# Reading a nanobody interface on a KTSC domain

A glycine sits in the helical part of this site, and with no side chain, it leaves its backbone open to an approaching protein. It belongs to our target, a KTSC domain-containing protein from the Bacteroidota/Chlorobiota group. The binder is a nanobody.

Target sequence: MSKEVDSYKLGNIQVIISETDDPNKFNVDCNDGTYHSEFTVRKYEYENYKRHMNQKIKNGYKAQYEEESGDSDNA

Starting nanobody: QVQLVESGGGLVQAGGSLRLSCAASGYISSNSILGWYRQAPGKERELVAGINLLLQMRYYADSVKGRFTISRDNAKNTVYLQMNSLKPEDTAVYYCAAKNVSSKRYDYWGQGTQVTVSS

In silico complex, binder last:
Amino acid sequence: MSKEVDSYKLGNIQVIISETDDPNKFNVDCNDGTYHSEFTVRKYEYENYKRHMNQKIKNGYKAQYEEESGDSDNA
Amino acid sequence: QVQLVESGGGLVQAGGSLRLSCAASGYISSNSILGWYRQAPGKERELVAGINLLLQMRYYADSVKGRFTISRDNAKNTVYLQMNSLKPEDTAVYYCAAKNVSSKRYDYWGQGTQVTVSS
């Protein structure tokens, strides 16, 4: 990851936004101490829809814990 | 509307390998989880493996860790389950399923593919 653009917390989730080789995308690094994830988002999503992006991250972590523990309603 | 189609099941000897495929038709949001579930006769359906498309995280049931690998081909909209070191206990119908990460229920299910592991 080259240059950090932003850093913040969503509850226990540390989020770091950085530049990538693609001028239209940011890297998103998420780590809550248990699960670590890196993925890319389009810059327009980060710049214009950050709250929505952050809600997706929170929902994704919640789903990860639910699937790992077997607490999904499908079982 | 999404349709999921599994393939690759069959009969195999214990210790053998199979690779299951799940081809998706239609739109699958990046805000989704794709997973494999299995159900043996007289038992409840159980999680085998899944991939969180948003966070790009994989997860596995304890009973299959180290033996099974889930993977995805983004270009072909297909999810795979590589099953190695198969045991008779792995005998089940295997289902591909998809849900939105914000949902507690898998909304889309394939027809299932039978995997039979003989001792």

That glycine is target G60. Around it lie helical residues from K56 to E67, strand residues S37 and F39, and Y35 in a loop. Numbering runs sequentially along each chain and follows no antibody scheme.

All structures here, and all gains or losses in binding, are computed rather than measured. Each candidate mutates the working design, the best nanobody so far, and is compared with it.

## Candidate 1: V101Y/S102R

Q: In the binder's CDR3, V101 rests against target N59, which S102 only grazes. Does V101Y/S102R make the nanobody stick better?

A: Yes, predicted binding improves, and this becomes the working design. Y101 hydrogen-bonds to target N59 and also reaches A63, while R102 still only grazes N59. Binder L54 gains contact with target N59 and G60, though binder Y37 loses its hydrogen bond to E67. The larger, polar tyrosine may help, but the pair cannot be separated.

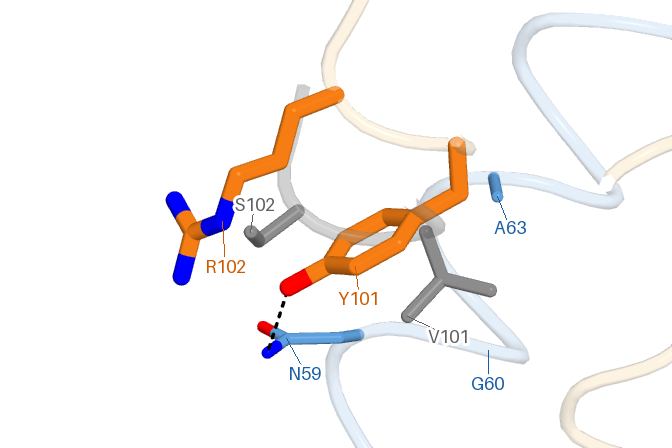
V101Y/S102R beside target N59, G60 and A63, with old side chains gray, new ones orange and target residues blue. Dashes in these pictures mark polar contacts in a single prediction; some don't hold up in repeat predictions, and the text doesn't count them.

## Candidate 2: I33Y/L55Q

Q: Binder I33, in CDR1, lies against target E67. L55, in CDR2, nestles among target F39, I57, G60 and Y61, its backbone hydrogen-bonded to S37. What's the verdict on I33Y/L55Q?

A: Unfavourable, with much weaker predicted binding. No reliable pose emerges. A polar glutamine may suit leucine's greasy niche poorly, or the tyrosine may crowd the helix.

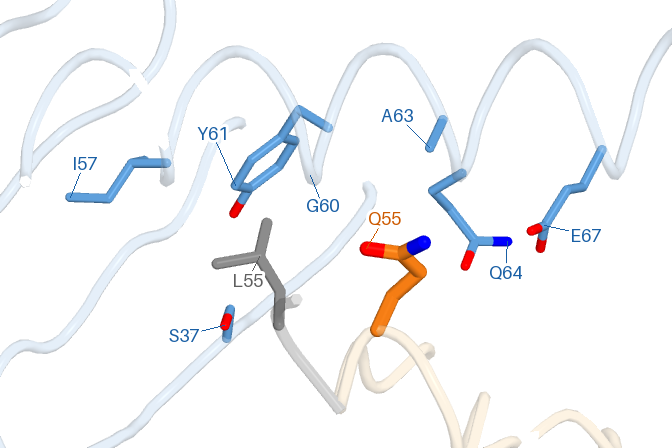
L55Q with target S37, I57, G60, Y61, A63, Q64 and E67.

## Candidate 3: L54F/Y106R

Q: Binder L54, in CDR2, leans on target K56, N59 and G60, while Y106, in CDR3, only brushes E67 and D73. How would L54F/Y106R change engagement?

A: It leaves predicted engagement about the same, so the working design stays. The pose shifts: F54 lies against target F39, K56 and I57, and R106 finds no lasting partner. Hydrophobic packing by the ring may offset hydrogen bonds lost elsewhere.

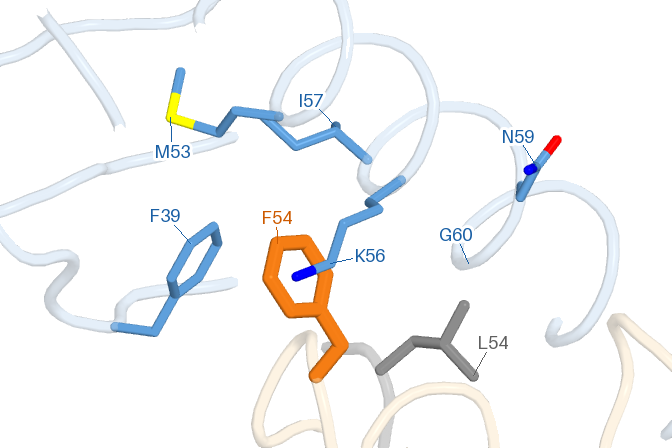
L54F with target F39, M53, K56, I57, N59 and G60.

## Candidate 4: L55I/Y101N

Q: Binder L55 sits against target F39, I57, G60 and Y61, and Y101 touches N59 and A63. Does L55I/Y101N tighten the hold?

A: No, predicted binding is far worse, and the model cannot place the binder with confidence. Isoleucine is still hydrophobic but branches nearer the backbone, so shape may matter at 55. Losing the ring at 101 could also contribute.

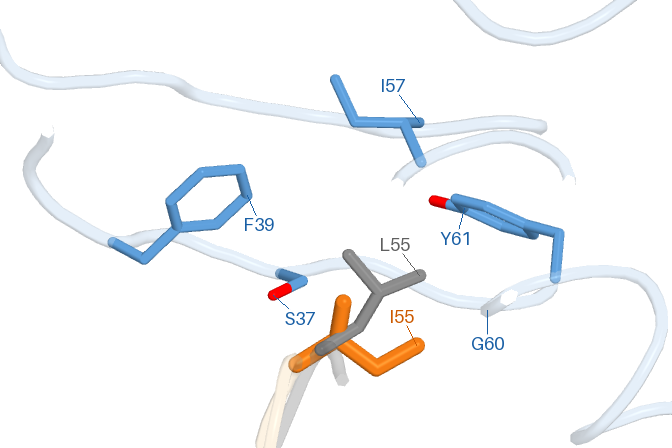
L55I, laid onto the earlier design's pose, with target S37, F39, I57, G60 and Y61.

## Candidate 5: K99I

Q: Binder K99, in CDR3, forms a salt bridge with target E67 and a hydrogen bond with S72. What's the verdict on K99I?

A: Strongly unfavourable in the prediction, with no dependable pose. Here a single mutation is responsible. Isoleucine can make neither interaction, which probably leaves the glutamate without an important partner.

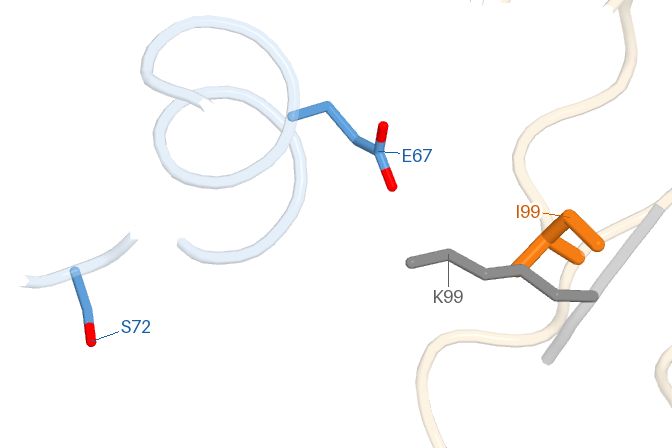
K99I with target E67 and S72.

## Candidate 6: N52E/R105S

Q: Binder N52, in CDR2, hydrogen-bonds to target Q64 and the backbone of G60. R105, in CDR3, skims target D73. How would N52E/R105S alter engagement?

A: It greatly weakens predicted engagement, and the pose becomes uncertain. Glutamate is longer than asparagine and cannot donate a hydrogen bond to a backbone carbonyl. Both mutations also make the binder more negative near an acidic stretch, another possible cause.

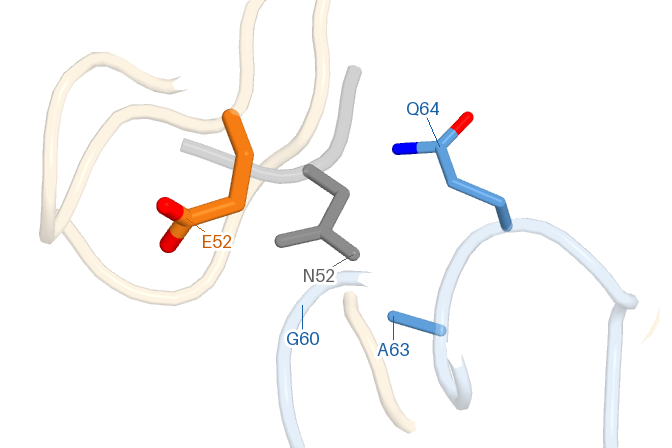
N52E with target G60, A63 and Q64.

## Candidate 7: N52Y/K99Q

Q: Binder N52 bonds to target G60 and Q64, and K99 to E67 and S72. Does N52Y/K99Q make the nanobody stick better?

A: No, computed binding falls sharply, without a trustworthy pose. Tyrosine may be too bulky so near the helix, and glutamine lacks lysine's charge. Either could be enough.

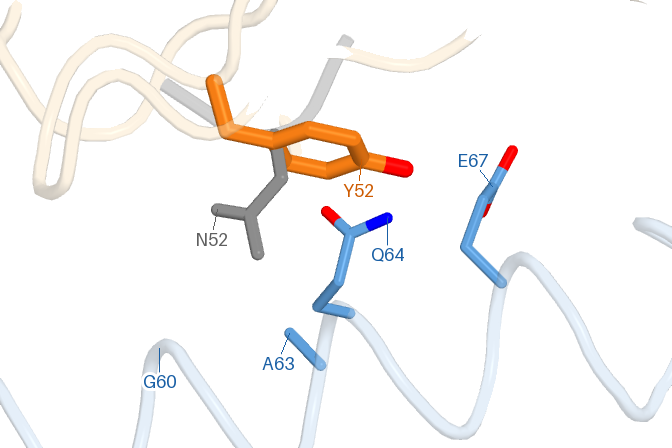
N52Y with target G60, A63, Q64 and E67.

## Candidate 8: N31I/Y101V

Q: Binder N31, in CDR1, has only glancing contact with target K56. Y101 hydrogen-bonds to target N59 and touches A63. What's the verdict on N31I/Y101V?

A: Favourable: predicted binding improves greatly, giving a new working design that retains R102. I31 has no persistent contact, and the restored V101 merely brushes target K62. Elsewhere, binder K99 adds a salt bridge to target E66, binder I33 meets A63 and binder Q56 meets F39, while some other contacts lapse. The mutated residues' own contacts do not explain the gain, but the tyrosine is evidently dispensable.

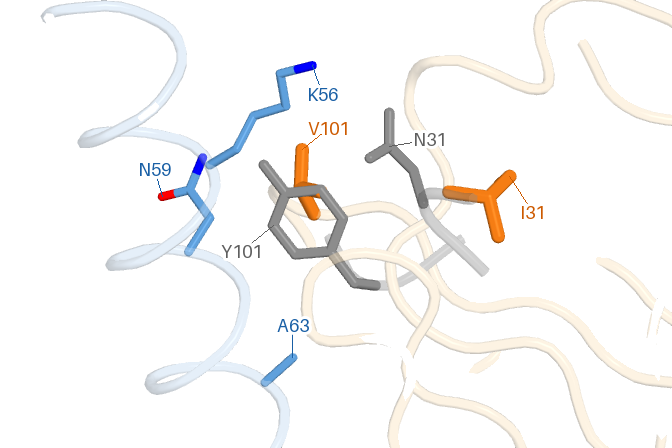
N31I/Y101V with target K56, N59 and A63.

## Candidate 9: L55N/Y106W

Q: Binder L55 now fits among target S37, I57, G60 and Y61. Y106 lies on target E67, hydrogen-bonds to it and pairs its backbone with D73. How would L55N/Y106W affect engagement?

A: It weakens modelled engagement severely, leaving no convincing pose. Asparagine puts a polar group in a mostly hydrophobic niche, and tryptophan lacks tyrosine's hydroxyl. Leucine's shape and greasiness may both matter, though each replacement comes with a second mutation.

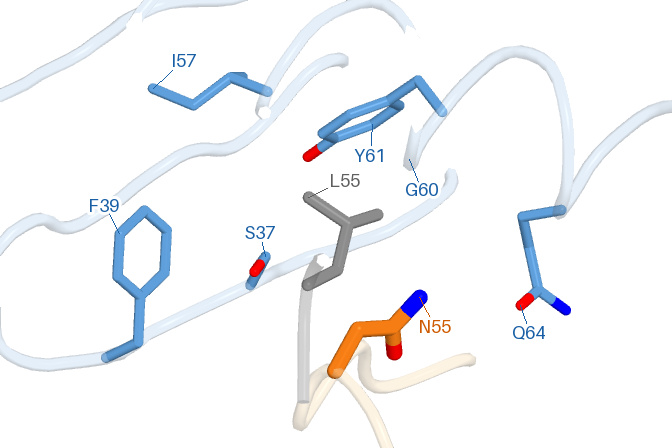
L55N with target S37, F39, I57, G60, Y61 and Q64.

## Candidate 10: K104P

Q: Binder K104, in CDR3, shares a backbone hydrogen bond with target D73. Does K104P improve the grip?

A: No, predicted binding stays roughly where it was, and the mutation is not kept. Proline, which has no backbone NH, only skims target E66, D71, S72 and D73. Neither the lysine nor that bond seems essential.

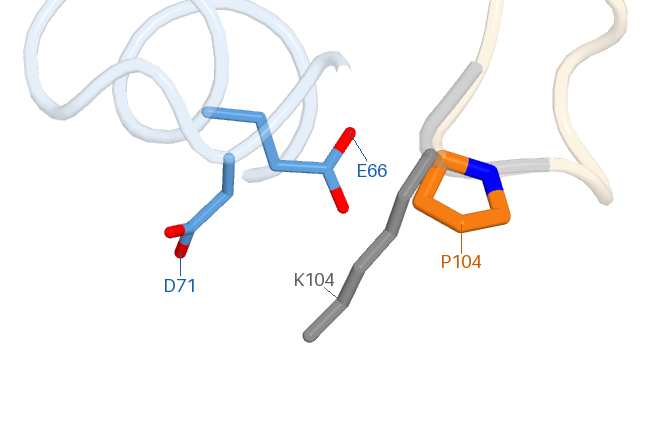
K104P with target E66 and D71.

## Candidate 11: K99N

Q: Binder K99 now forms salt bridges with target E66 and E67 and hydrogen-bonds to S72. What's the verdict on K99N?

A: Unfavourable, with far weaker predicted binding and no settled pose. Asparagine is polar but short and neutral. Together with the isoleucine and glutamine results, this suggests that the position needs reach and positive charge.

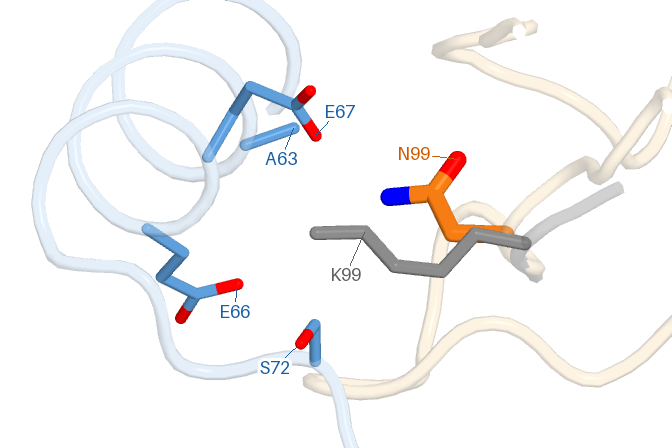
K99N with target A63, E66, E67 and S72.

## Candidate 12: S103R/K104R

Q: In CDR3, binder S103 grazes target E66, and K104 bonds to D73 through the backbone. How would S103R/K104R change engagement?

A: It weakens predicted engagement by a large margin. Yet R104 keeps the backbone bond and adds packing, a hydrogen bond and a salt bridge with target D71, while R103 still only grazes E66. These contacts do not account for the loss, so an extra salt bridge is no guarantee of improvement.

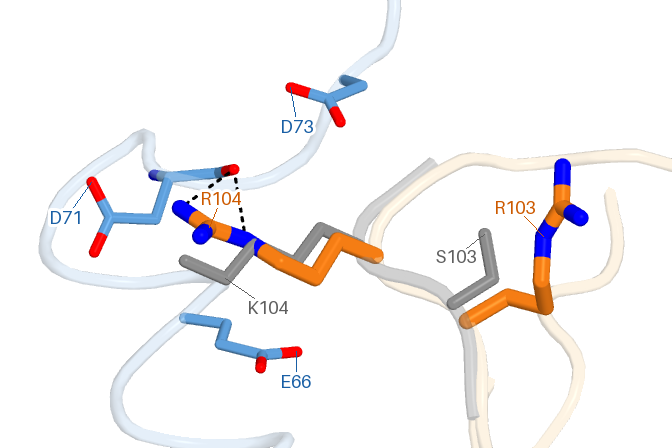
S103R/K104R with target E66, D71 and D73.

## Candidate 13: M57F/Y106E

Q: Binder M57, in CDR2, lies across target Y35, S37 and Q64, and Y106 holds E67 and D73. Does M57F/Y106E make the binder stick better?

A: No, predicted binding is much worse. F57 keeps target S37 and Q64 but loses Y35, E106 has no stable contact, and binder N52 loses its bond to Q64. A rigid ring may fit less well than flexible methionine, and the acidic target may repel glutamate.

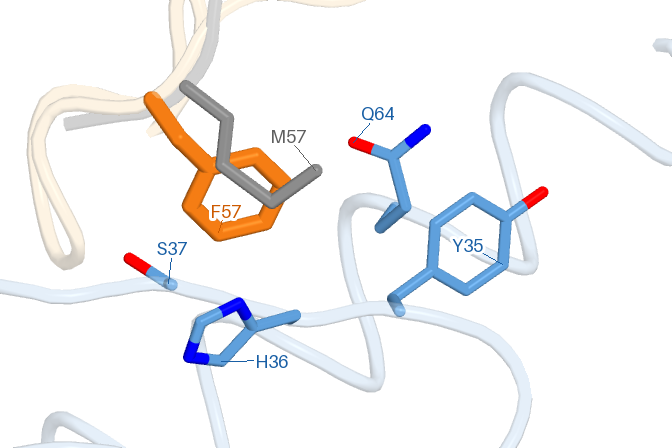
M57F with target Y35, H36, S37 and Q64.

## Candidate 14: Y59F

Q: Binder Y59, in CDR2, rests on target E67 and hydrogen-bonds to it. What's the verdict on Y59F?

A: Favourable: computed binding improves, and F59 joins the working design. The ring still rests on target E67, without the hydrogen bond. With binder K99 and Y106 already serving that glutamate, the hydroxyl may not repay the cost of shedding its water.

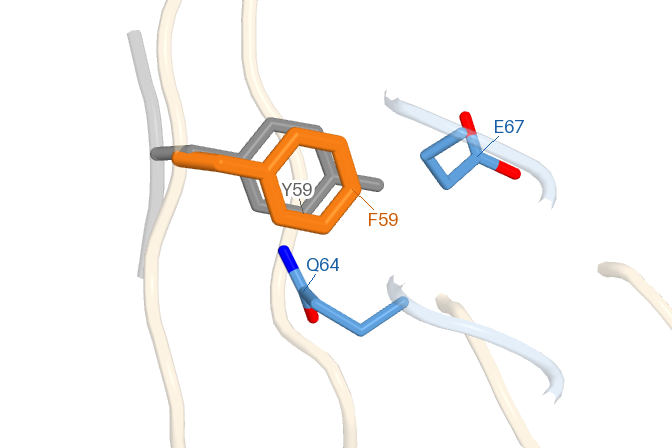
Y59F with target Q64 and E67.

## Candidate 15: S32N/S103F

Q: Binder S32, in CDR1, lightly touches target A63, as S103 does E66. How would S32N/S103F alter engagement?

A: It weakens predicted engagement considerably. The pose moves, and neither new side chain holds a contact. Binder N52 loses its bonds to target G60 and Q64, and new packing elsewhere apparently fails to compensate. Small serines may help the loops sit properly.

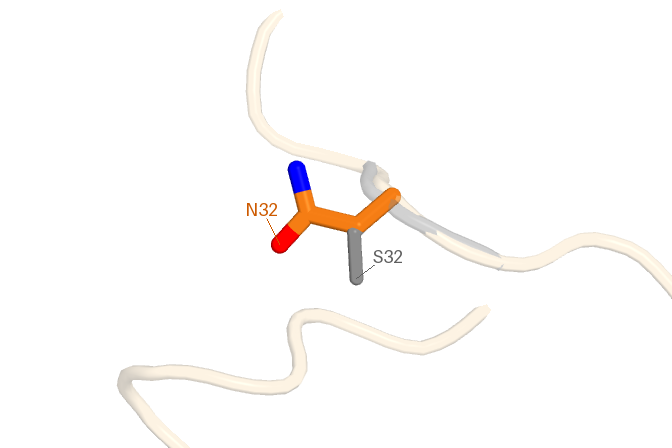
S32N, with the old binder laid onto the new pose and no target residue close enough to draw.

## Candidate 16: I33L/S103A

Q: Binder I33 sits against target A63, and S103 brushes E66. Does I33L/S103A make the nanobody stick better?

A: No, predicted binding is worse. In a shifted pose, L33 only skims target A63 and Q64, A103 has no lasting contact, and binder K99 loses its salt bridge to E67. That loss may explain the decline, though either mutation could trigger it.

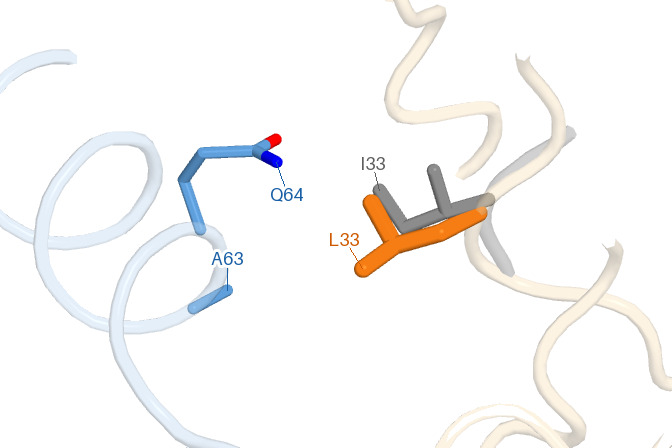
I33L, with the old binder laid onto the new pose, beside target A63 and Q64.

## The resulting design

The best design is candidate 14, carrying N31I/Y59F/S102R, with position 101 back at valine. Its predicted binding is far better than the start's, and its modelled interface is moderately confident.

Final nanobody: QVQLVESGGGLVQAGGSLRLSCAASGYISSISILGWYRQAPGKERELVAGINLLLQMRFYADSVKGRFTISRDNAKNTVYLQMNSLKPEDTAVYYCAAKNVRSKRYDYWGQGTQVTVSS

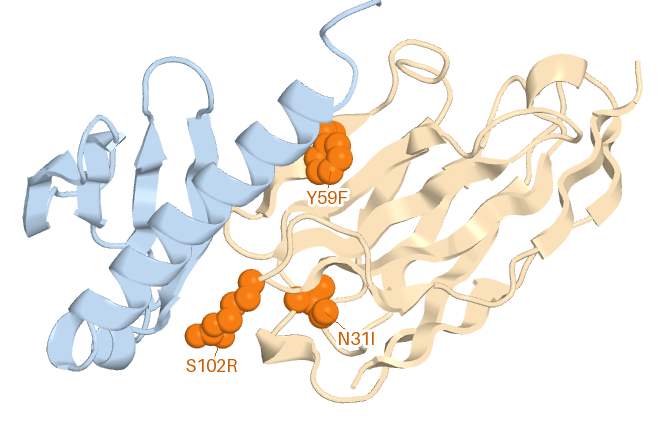
The whole final complex, with the target pale blue, the binder pale orange and side chains that differ from the start as orange spheres.

## What this target wants

The predictions most clearly favor a long, positive side chain at binder 99, where lysine meets target E66 and E67. Beside E67, they favor phenylalanine over tyrosine at binder 59. Binder Y106 also contacts that glutamate, though arginine is tolerated in one pairing.

On evidence from paired mutations, they favor keeping CDR2's close fit: a small amide at binder 52 for target G60 and Q64, leucine at 55 against target I57, G60 and Y61, and methionine at 57 across target Y35, S37 and Q64. Hydrophobic binder residues I33, L54 and V101 cover target A63, G60 and N59. I31 and R102 arrive in improving pairs, but neither has a demonstrated role of its own.

The predictions discourage neutral residues at binder 99, polar or differently branched ones at 55, bulk or negative charge at 52, and glutamate at 106. Every pair that replaces binder S103 also fares worse, although its contacts do not show why.